User: The target is the septum formation-related domain-containing protein from Euzebya, possibly a single domain of it.

Target sequence: MVIAAFLVLAAFGSACSQNALEFTIGECVNLPDGTQISDYETVDCGEAHDAEVYALPQHPDGAEAAFPGQSVLEEFADERCKQDFEAYVGIEYNQSTIYSTALTPSQESWDGAEDREIVCLLVGEPLEDSSGFAQLTGSKEGSGE

Starting minibinder: MKEEKKEIEEEIEILSELIKELKKMEKEDQKDSKSAREIFSYISPKGNGEIRQILEEAIDLYSSIKSIIIALILLKKALEEELN

Folding the sequences together gives this model.
């Protein structure tokens, strides 16, 4: 169970690992329940959607830097996505009803594709049964929600 | 193998209670992540060493209760996948 301690804080990589896909700020997406983020679907933000892309910060390490570890990337992502949240949504993260999660590079994409991109996602409130998050409707850019 | 599944089920149950209480705290006063430590001691007074260690690591990584809630939900989902 020691392994679980590291995997838990990293938000098990198969659920939130970034692939070499190209996201666009303002894009609304449905995320599949499977293990493949590459199966995401872009949808009209006026339709119900699982997430909205709001920032694409880059980790500062250069192309030849070793993979810093999942926990390091998740800490970086948490801080940067919270910093970028207010500029996009119009209210400070801890005052918002909207939640934020991130996709971070895997070791494979870091090493093989020189992936340094963090994908900051708006998601809805946690469901009552903790099975996931409520869908969003409408872009949350400038919403102050 | 039977004992491993029983441990996972217990962990899921503790996580469910922890998430529920953290959501209440977040809605009431939106305090920092260190408050989660107090809630865990209340929910699991005998302590679950693995869940306590996981929570302490989350407190060190994340400054917001909202971020901790997300991390715990994702862990719970992963543990549920291990069961079935």
């Amino acid at each position: 169970m020691v392994i679980a301690a590291f995997l838990v804080l990293a938000a098990f990589g198969s659920a939130c690992s970034q692939n070499a896909l190209e996201f666009t700020i303002g894009e609304c997406v449905n995320l599949p329940d499977g293990t493949q983020i590459s199966d995401y679907e872009t949808v009209d933000c006026g339709e119900a959607h699982d997430a909205e892309v709001y920032a694409l910060p880059q980790h500062p390490d250069g192309a030849e830097a070793a993979f810093p570890g999942q926990s390091v990337l998740e800490e970086f992502a948490d801080e940067r996505c919270k910093q970028d949240f207010e500029a996009y949504v119009g209210i400070e993260y801890n005052q918002s009803t909207i939640y934020s999660t991130a996709l971070t590079p895997s070791q494979e994409s870091w090493d093989g594709a020189e992936d340094r991109e963090i994908v900051c996602l708006l998601v809805g409130e946690p469901l009552e049964d903790s099975s996931g998050f409520a869908q969003l409707t409408g872009s949350k850019e400038g919403s102050g929600e | 193998m039977k004992e491993e599944k029983k441990e996972i089920e217990e962990e899921i149950e503790i996580l469910s209670e922890l998430i529920k209480e953290l959501k209440k705290m977040e809605k009431e006063d939106q305090k920092d992540s260190k408050s989660a430590r107090e809630i865990f001691s209340y929910i699991s007074p005998k302590g679950n060493g693995e869940i306590r260690q996981i929570l302490e690591e989350a407190i060190d990584l994340y400054s917001s209760i909202k971020s901790i809630i997300i991390a715990l939900i994702l862990l719970k989902k992963a543990l549920e996948e291990e069961l079935n």

All structures and outcomes here are computed predictions, not measurements. What does Y62Q do in the binder's loop between helices 3 and 4?

Reply: Y62Q is a predicted loss against the starting design. The tyrosine rests against target D78, and with glutamine the binder cannot be placed reliably. The broad ring may offer a surface that a flexible amide cannot replace.

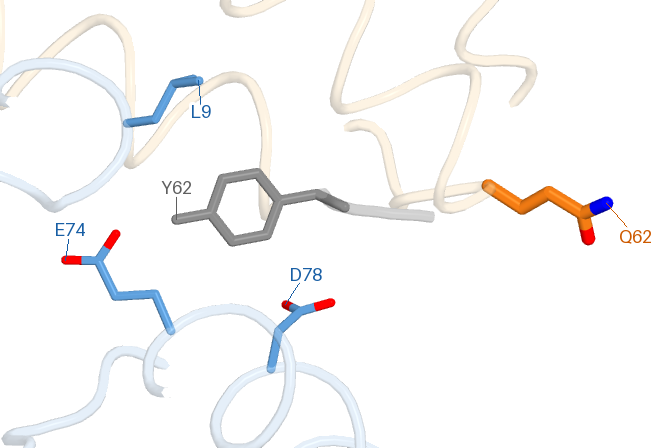
Y62Q is overlaid on the earlier pose near target L9, E74 and D78, with the old side chain gray, the new one orange and target residues blue. Each close-up shows one of several predicted models, with close polar atoms joined by dashes; only those that persist from model to model count as bonds in the text.

User: What about I70Y, in helix 4?

Reply: It is predicted to destabilize the complex greatly. Binder I70 lies against target Y99, S100 and T101, on a strand, and against F133, in a loop. The mutant has no dependable pose, but a plausible reason is that tyrosine is too bulky for the space between strand and loop.

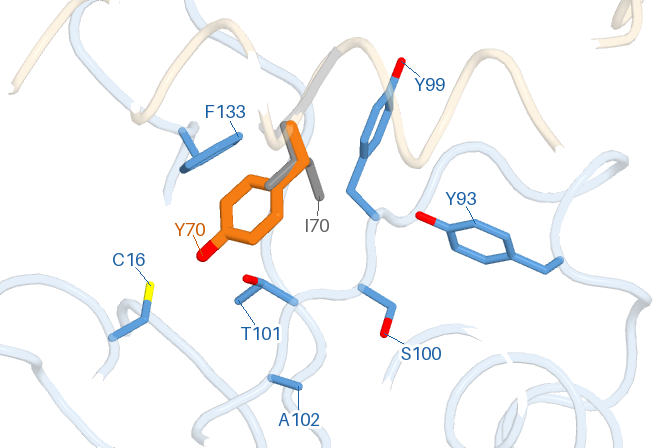
I70Y is overlaid on the earlier pose beside target Y99, S100, T101 and F133.

User: And the same substitution next door, I69Y?

Reply: This is a predicted loss. The isoleucine makes nonpolar contact with target Y99 and P126, and with tyrosine the binder's placement becomes uncertain. A compact aliphatic side chain probably fits against those rings more easily.

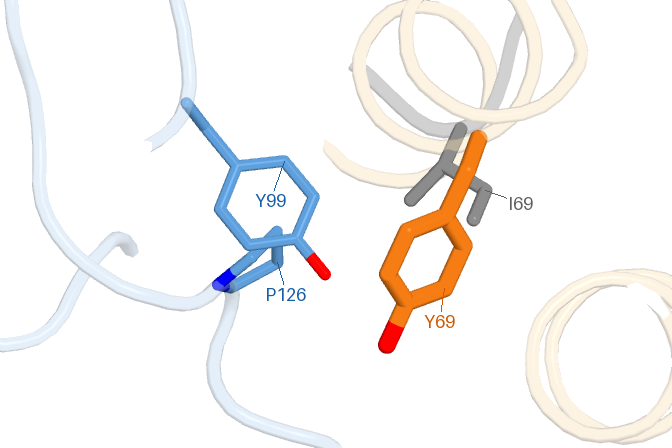
I69Y is shown with target Y99 and P126.

User: How does L75E, farther along helix 4, fare?

Reply: The prediction is essentially unchanged, so the starting design remains the best design so far. The leucine touches target V8, whereas the glutamate finds no lasting partner, and binder I70 slips off target S100. Neither lost contact seems to carry much weight here.

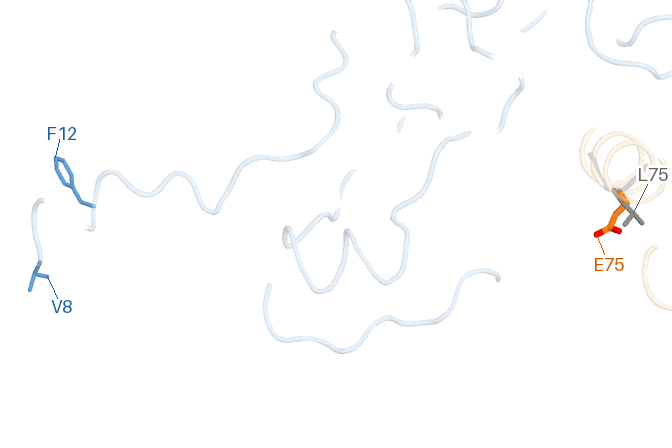
L75E is shown with target V8 and F12.

User: What happens with I19E in helix 1?

Reply: A large loss is predicted. Binder I19 sits against target S130, and the glutamate mutant cannot be docked with confidence. That target loop also holds E128 and D129, so added negative charge may be repelled. Losing a hydrophobic residue could also loosen the binder's own helical bundle.

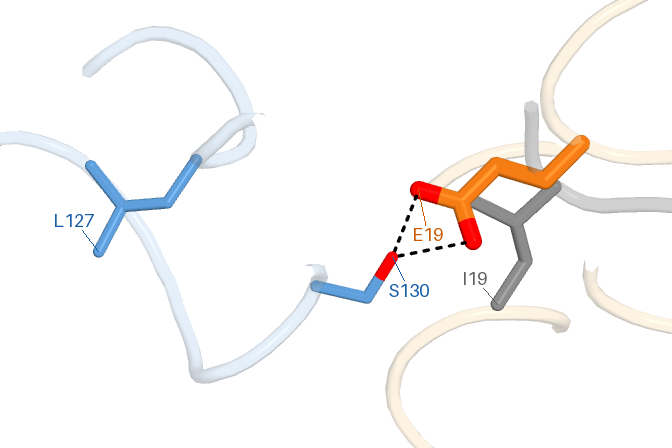
I19E appears beside target L127 and S130.

User: Suppose the loop substitutions Q30E and Y62N are combined with I69Y.

Reply: Together they are predicted to destabilize the complex severely. Binder Q30 has no consistent target partner, while Y62 meets target D78 and I69 meets target Y99 and P126. No trustworthy arrangement emerges for the mutant. I69Y is unfavorable alone, as is another amide at position 62, so the penalties may add up, though their shares cannot be separated.

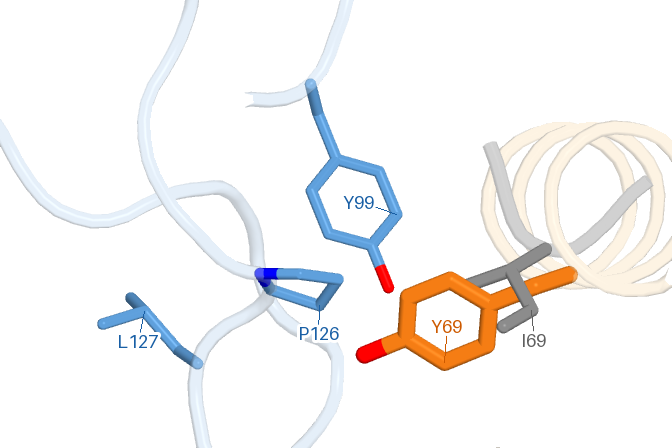
I69Y from the combined mutant is overlaid on the earlier pose near target Y99, P126 and L127.

User: What does E57N do in helix 3?

Reply: It comes out about neutral and is not kept. The glutamate only grazes target A5 and F6, and the asparagine holds no regular contact. Binder Y62 gains a hydrogen bond to target E74, while binder I70 and I73 lose touch with target S100 and S130, respectively. These shifts may offset one another.

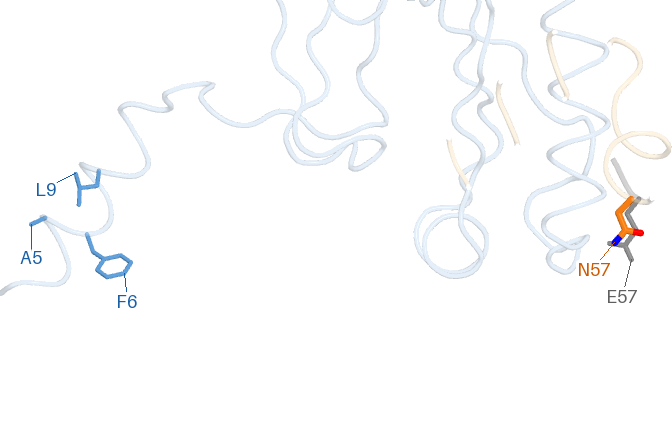
E57N is shown with target A5, F6 and L9.

User: And E26D, in helix 1?

Reply: E26D brings a large predicted loss. The glutamate merely brushes target N94, S96 and Y99, yet shortening it by one methylene, with the charge intact, leaves the binder without a reliable placement. Such faint contacts do not explain the result.

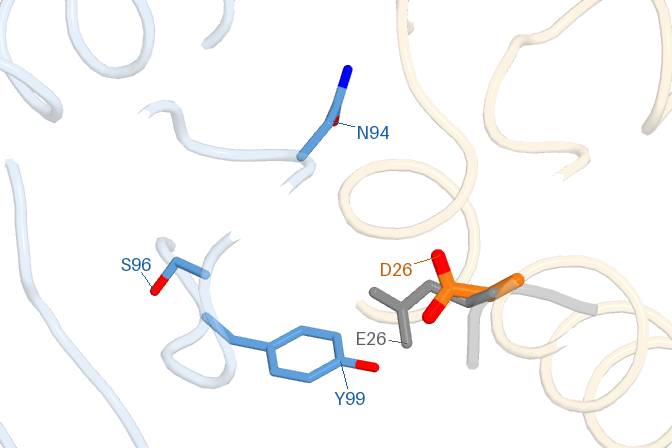
E26D appears with target N94, S96 and Y99.

User: How about S63Y, in the loop before helix 4?

Reply: The substitution is predicted to destabilize the complex strongly. The serine forms a hydrogen bond with target K82, and the mutant's pose is uncertain. Tyrosine also has a hydroxyl but holds it much farther out, on a ring that may not fit so near the target helix.

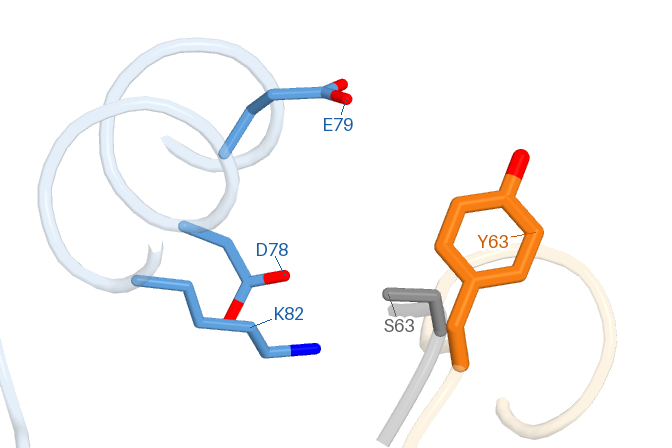
S63Y is shown with target D78, E79 and K82.

User: What does the charge reversal K76E do in helix 4?

Reply: It gives a predicted loss. The lysine donates a hydrogen bond to the backbone of target D129 and leans on S130. Glutamate hydrogen-bonds to S130 instead, giving up the backbone bond and bringing negative charge to an acidic loop, either of which may account for the loss. Binder I19 also leaves target S130. New contacts from binder S63 to target D78 and from binder L74 to target F133 do not make up the difference.

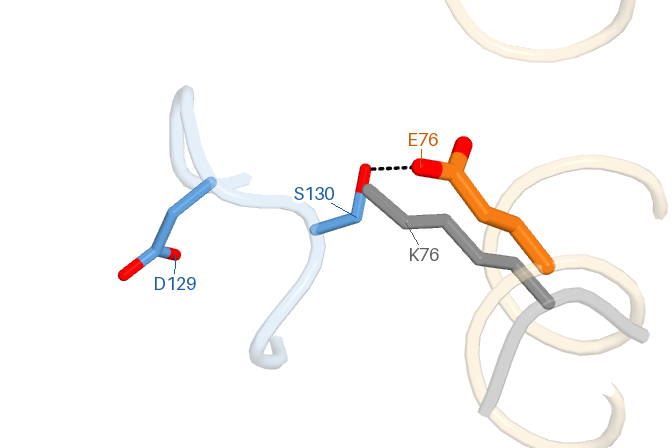
K76E is shown beside target D129 and S130.

User: What about I73V, a turn earlier on that helix?

Reply: I73V is predicted to stabilize the complex, and this mutant becomes the best design so far. Valine keeps the isoleucine's contacts with target P126, S130 and F133 and adds G132. Being one carbon smaller, it may let the helix settle closer to this loop.

Other contacts shift too. Binder L61 reaches target E74, binder L74 meets target F133, and binder K76 hydrogen-bonds to target S130. Meanwhile, binder K23 lets go of target P126 and L127, and binder I70 leaves target S100.

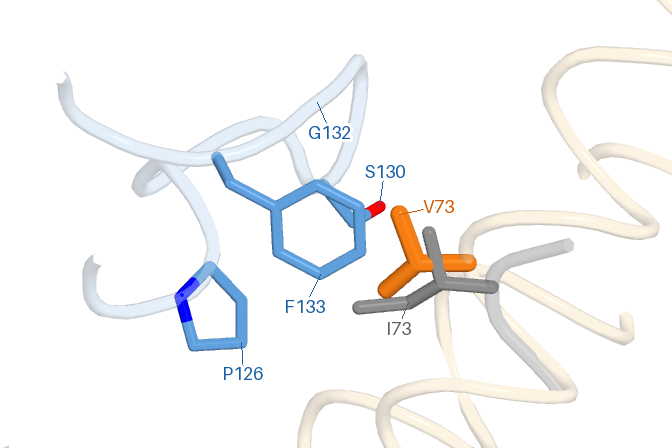
I73V is shown among target P126, S130, G132 and F133.

User: With V73 in place, what does I70V do?

Reply: It is a predicted gain, so the best design so far now carries both valines. In the I73V design, binder I70 touches target Y99 and F133, whereas V70 touches these along with S100 and T101. Given the large loss with tyrosine, this suggests a tight site where a small branched side chain lets the helix lie snugly along the strand.

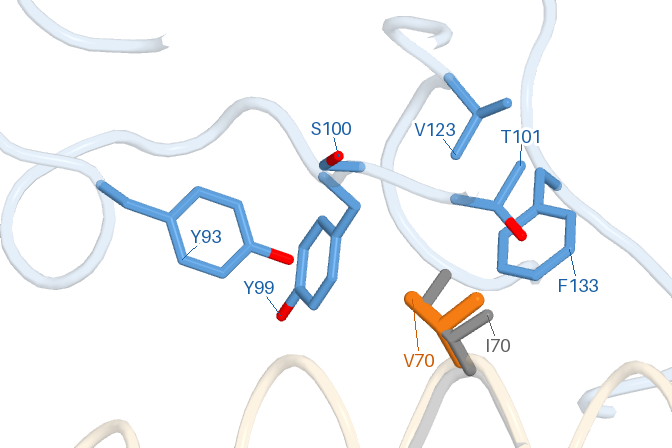
I70V appears with target Y99, S100, T101 and F133.

User: How does K77M, also in helix 4, compare?

Reply: There is no clear predicted change, and lysine stays. Its salt bridge to target D33 is traded for methionine contacts with target S131, G132 and F133. Elsewhere, binder I54, V73 and E81 pick up contacts with target A4, P126 and T35, respectively. The added contacts may roughly repay the lost charge pair.

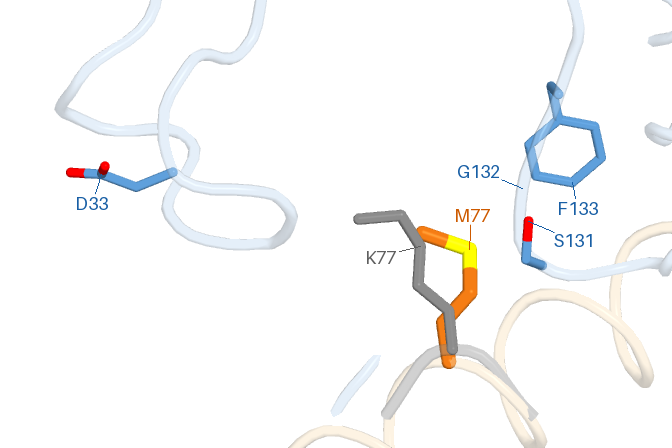
K77M is shown with target D33, S131, G132 and F133.

User: And K77M together with I59K in helix 3 and S63I in the loop?

Reply: That combination is a large predicted loss. Binder M77 again gives up target D33 and lies against G132 and F133, while isoleucine at 63 cannot make the serine's hydrogen bond to target K82. Position 59 has no lasting target contact in either form. Binder L61 parts from target E74 and E75, and binder K31 from the backbone of target N94, although binder E26 gains a hydrogen bond to target Y99.

Since K77M alone is neutral, suspicion falls on the lost serine hydroxyl or on K59 disturbing the binder's fold, but neither is isolated.

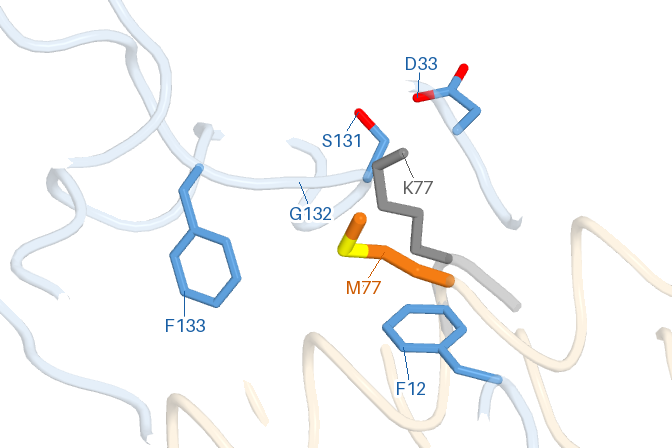
K77M from the combined mutant is shown near target D33, G132 and F133.

User: What does K66I do at the start of helix 4?

Reply: It is predicted to destabilize the complex greatly. The lysine hydrogen-bonds to the backbone of target Y93, S96 and I98 while lying against Y93 and Y99. Isoleucine has no side-chain donor for those carbonyls, and the binder adopts a different pose, with I66 against target Y99 and F133. The lysine therefore looks like an anchor that sets the binder's orientation.

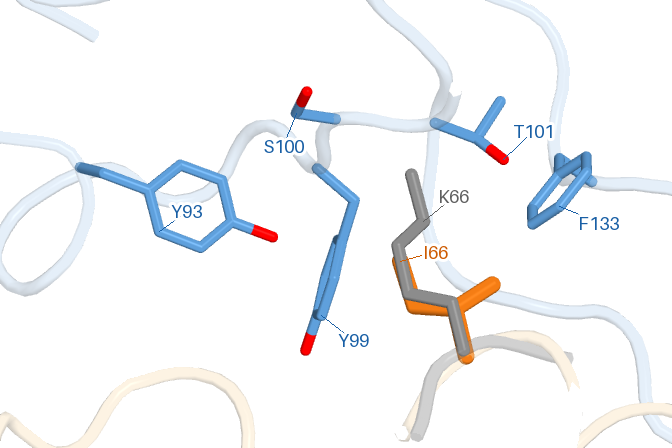
K66I is shown near target Y93, Y99 and F133, with the earlier binder overlaid on the mutant's pose.

User: What about E57K in helix 3, with K66R and L75I in helix 4?

Reply: The three amount to a predicted loss. Arginine preserves the lysine's backbone bonds and tyrosine contacts and also touches target N94. Binder K57 and I75, at positions that had no regular partner, only skim target S71 and A5, respectively. Binder E26 engages target Y99, while binder K31 loses its bond to the target N94 backbone. The contacts offer no clear cause, and arginine alone cannot be blamed.

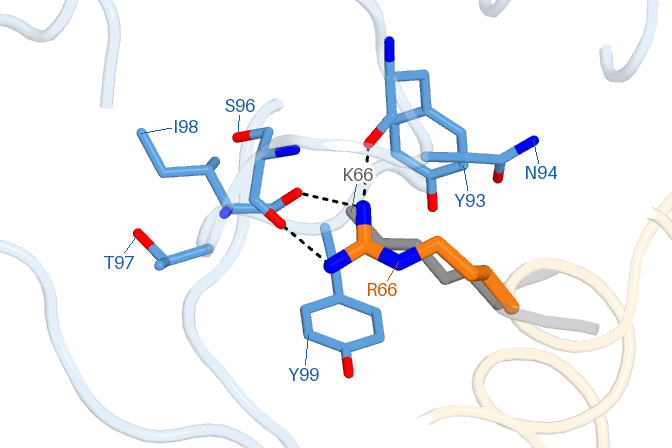
K66R appears with target Y93, N94, S96, I98 and Y99.

User: How does A78E in helix 4 turn out?

Reply: Predicted stability stays about level, and the substitution is not carried forward. Neither alanine nor glutamate keeps in contact with the target, which probably explains why the extra size and charge are tolerated.

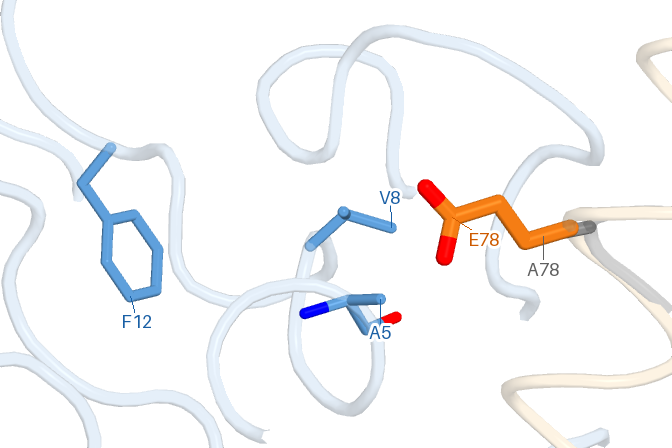
A78E is shown with target A5, V8 and F12.

User: And K66L?

Reply: Leucine there is a large predicted loss. The hydrogen bonds to the backbone of target Y93, S96 and I98 disappear, and the binder shifts to another pose, with L66 against target Y99 and P126. As with isoleucine, hydrophobic contact seems unable to stand in for the lysine's charged tip.

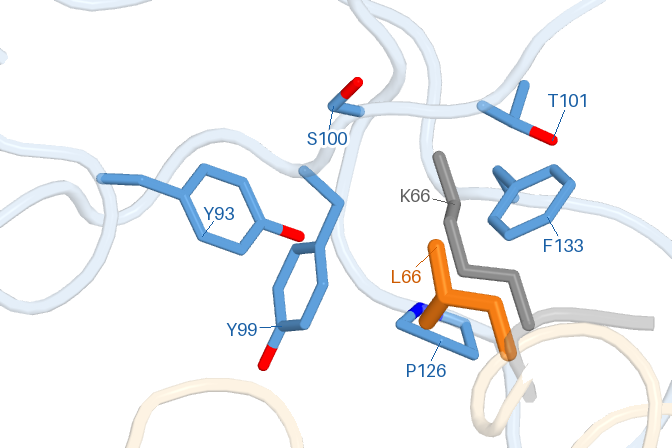
K66L is shown near target Y93, Y99 and P126, with the earlier binder overlaid on the mutant's pose.

User: What happens with I54Y in helix 3, plus S67R and A78G in helix 4?

Reply: This mutant is predicted to stabilize the complex and becomes the best design so far. Binder Y54 reaches target L9, where the isoleucine had no persistent contact. At position 67, the serine's hydrogen bond to target D78 gives way to an arginine that forms a salt bridge with target E74 and both hydrogen-bonds to and rests on T101. Binder position 78 still has no regular partner, and binder S64 gains contact with target Y93.

Arginine's length and charge seem suited to spanning the target's acidic helix and its strand, but no substitution here is tested alone, so the credit belongs to the set.

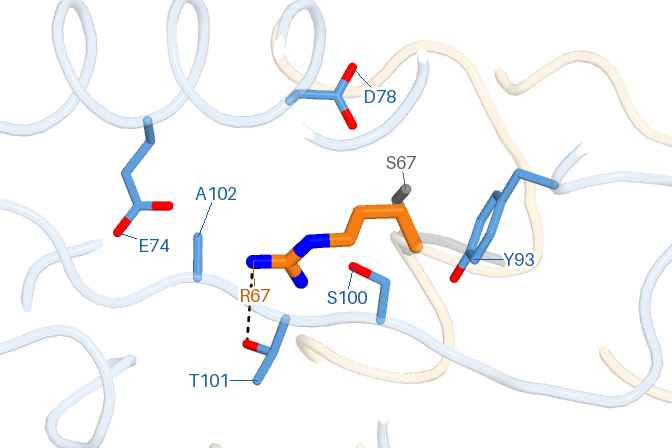
S67R is shown with target E74, D78, Y93 and T101.

User: Which design is best overall?

Reply: It is the one carrying I54Y, S67R, I70V, I73V and A78G, a large predicted gain over the start, with a confidently modelled interface.

Final sequence: MKEEKKEIEEEIEILSELIKELKKMEKEDQKDSKSAREIFSYISPKGNGEIRQYLEEAIDLYSSIKRIIVALVLLKKGLEEELN

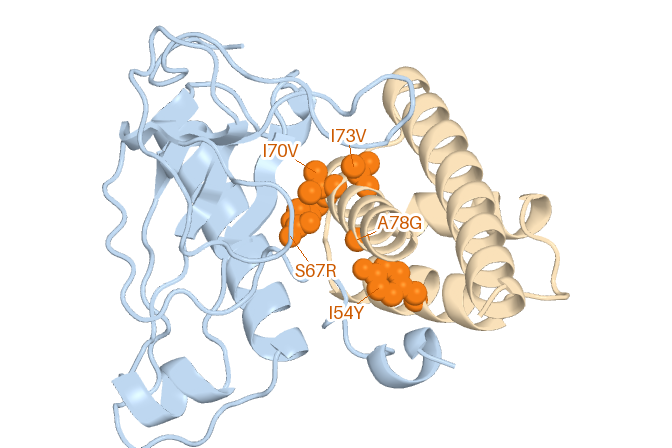
The whole final complex shows the target in pale blue and the binder in pale orange, with side chains that differ from the start as orange spheres.

User: What does this target want from a binder?

Reply: The predictions favor an interface built around binder helix 4. At its center, they prefer valine to isoleucine at positions 70 and 73, facing the target's Y99 to T101 strand and S130 to F133 loop. Aliphatic binder residues I69 and L74 flank them, against target P126 and F133.

Around that patch, they favor long, positively charged hydrogen-bond donors: binder K66 for the backbone of target Y93, S96 and I98, and binder K76 for target D129 and S130. Binder R67, reaching target E74 and T101, is favored as part of a set with Y54 and G78. Along the target's acidic helix, the best design keeps binder L61, the aromatic Y62 and the small, polar S63, which hydrogen-bonds to target D78 and K82.

The predictions disfavor tyrosine at binder positions 63, 69 and 70, aliphatic replacements for K66, glutamate at 19 or 76, glutamine at 62 and aspartate at 26. Binder positions 57, 75, 77 and 78 each tolerate a single substitution with little predicted effect, making them the likeliest places to allow variation.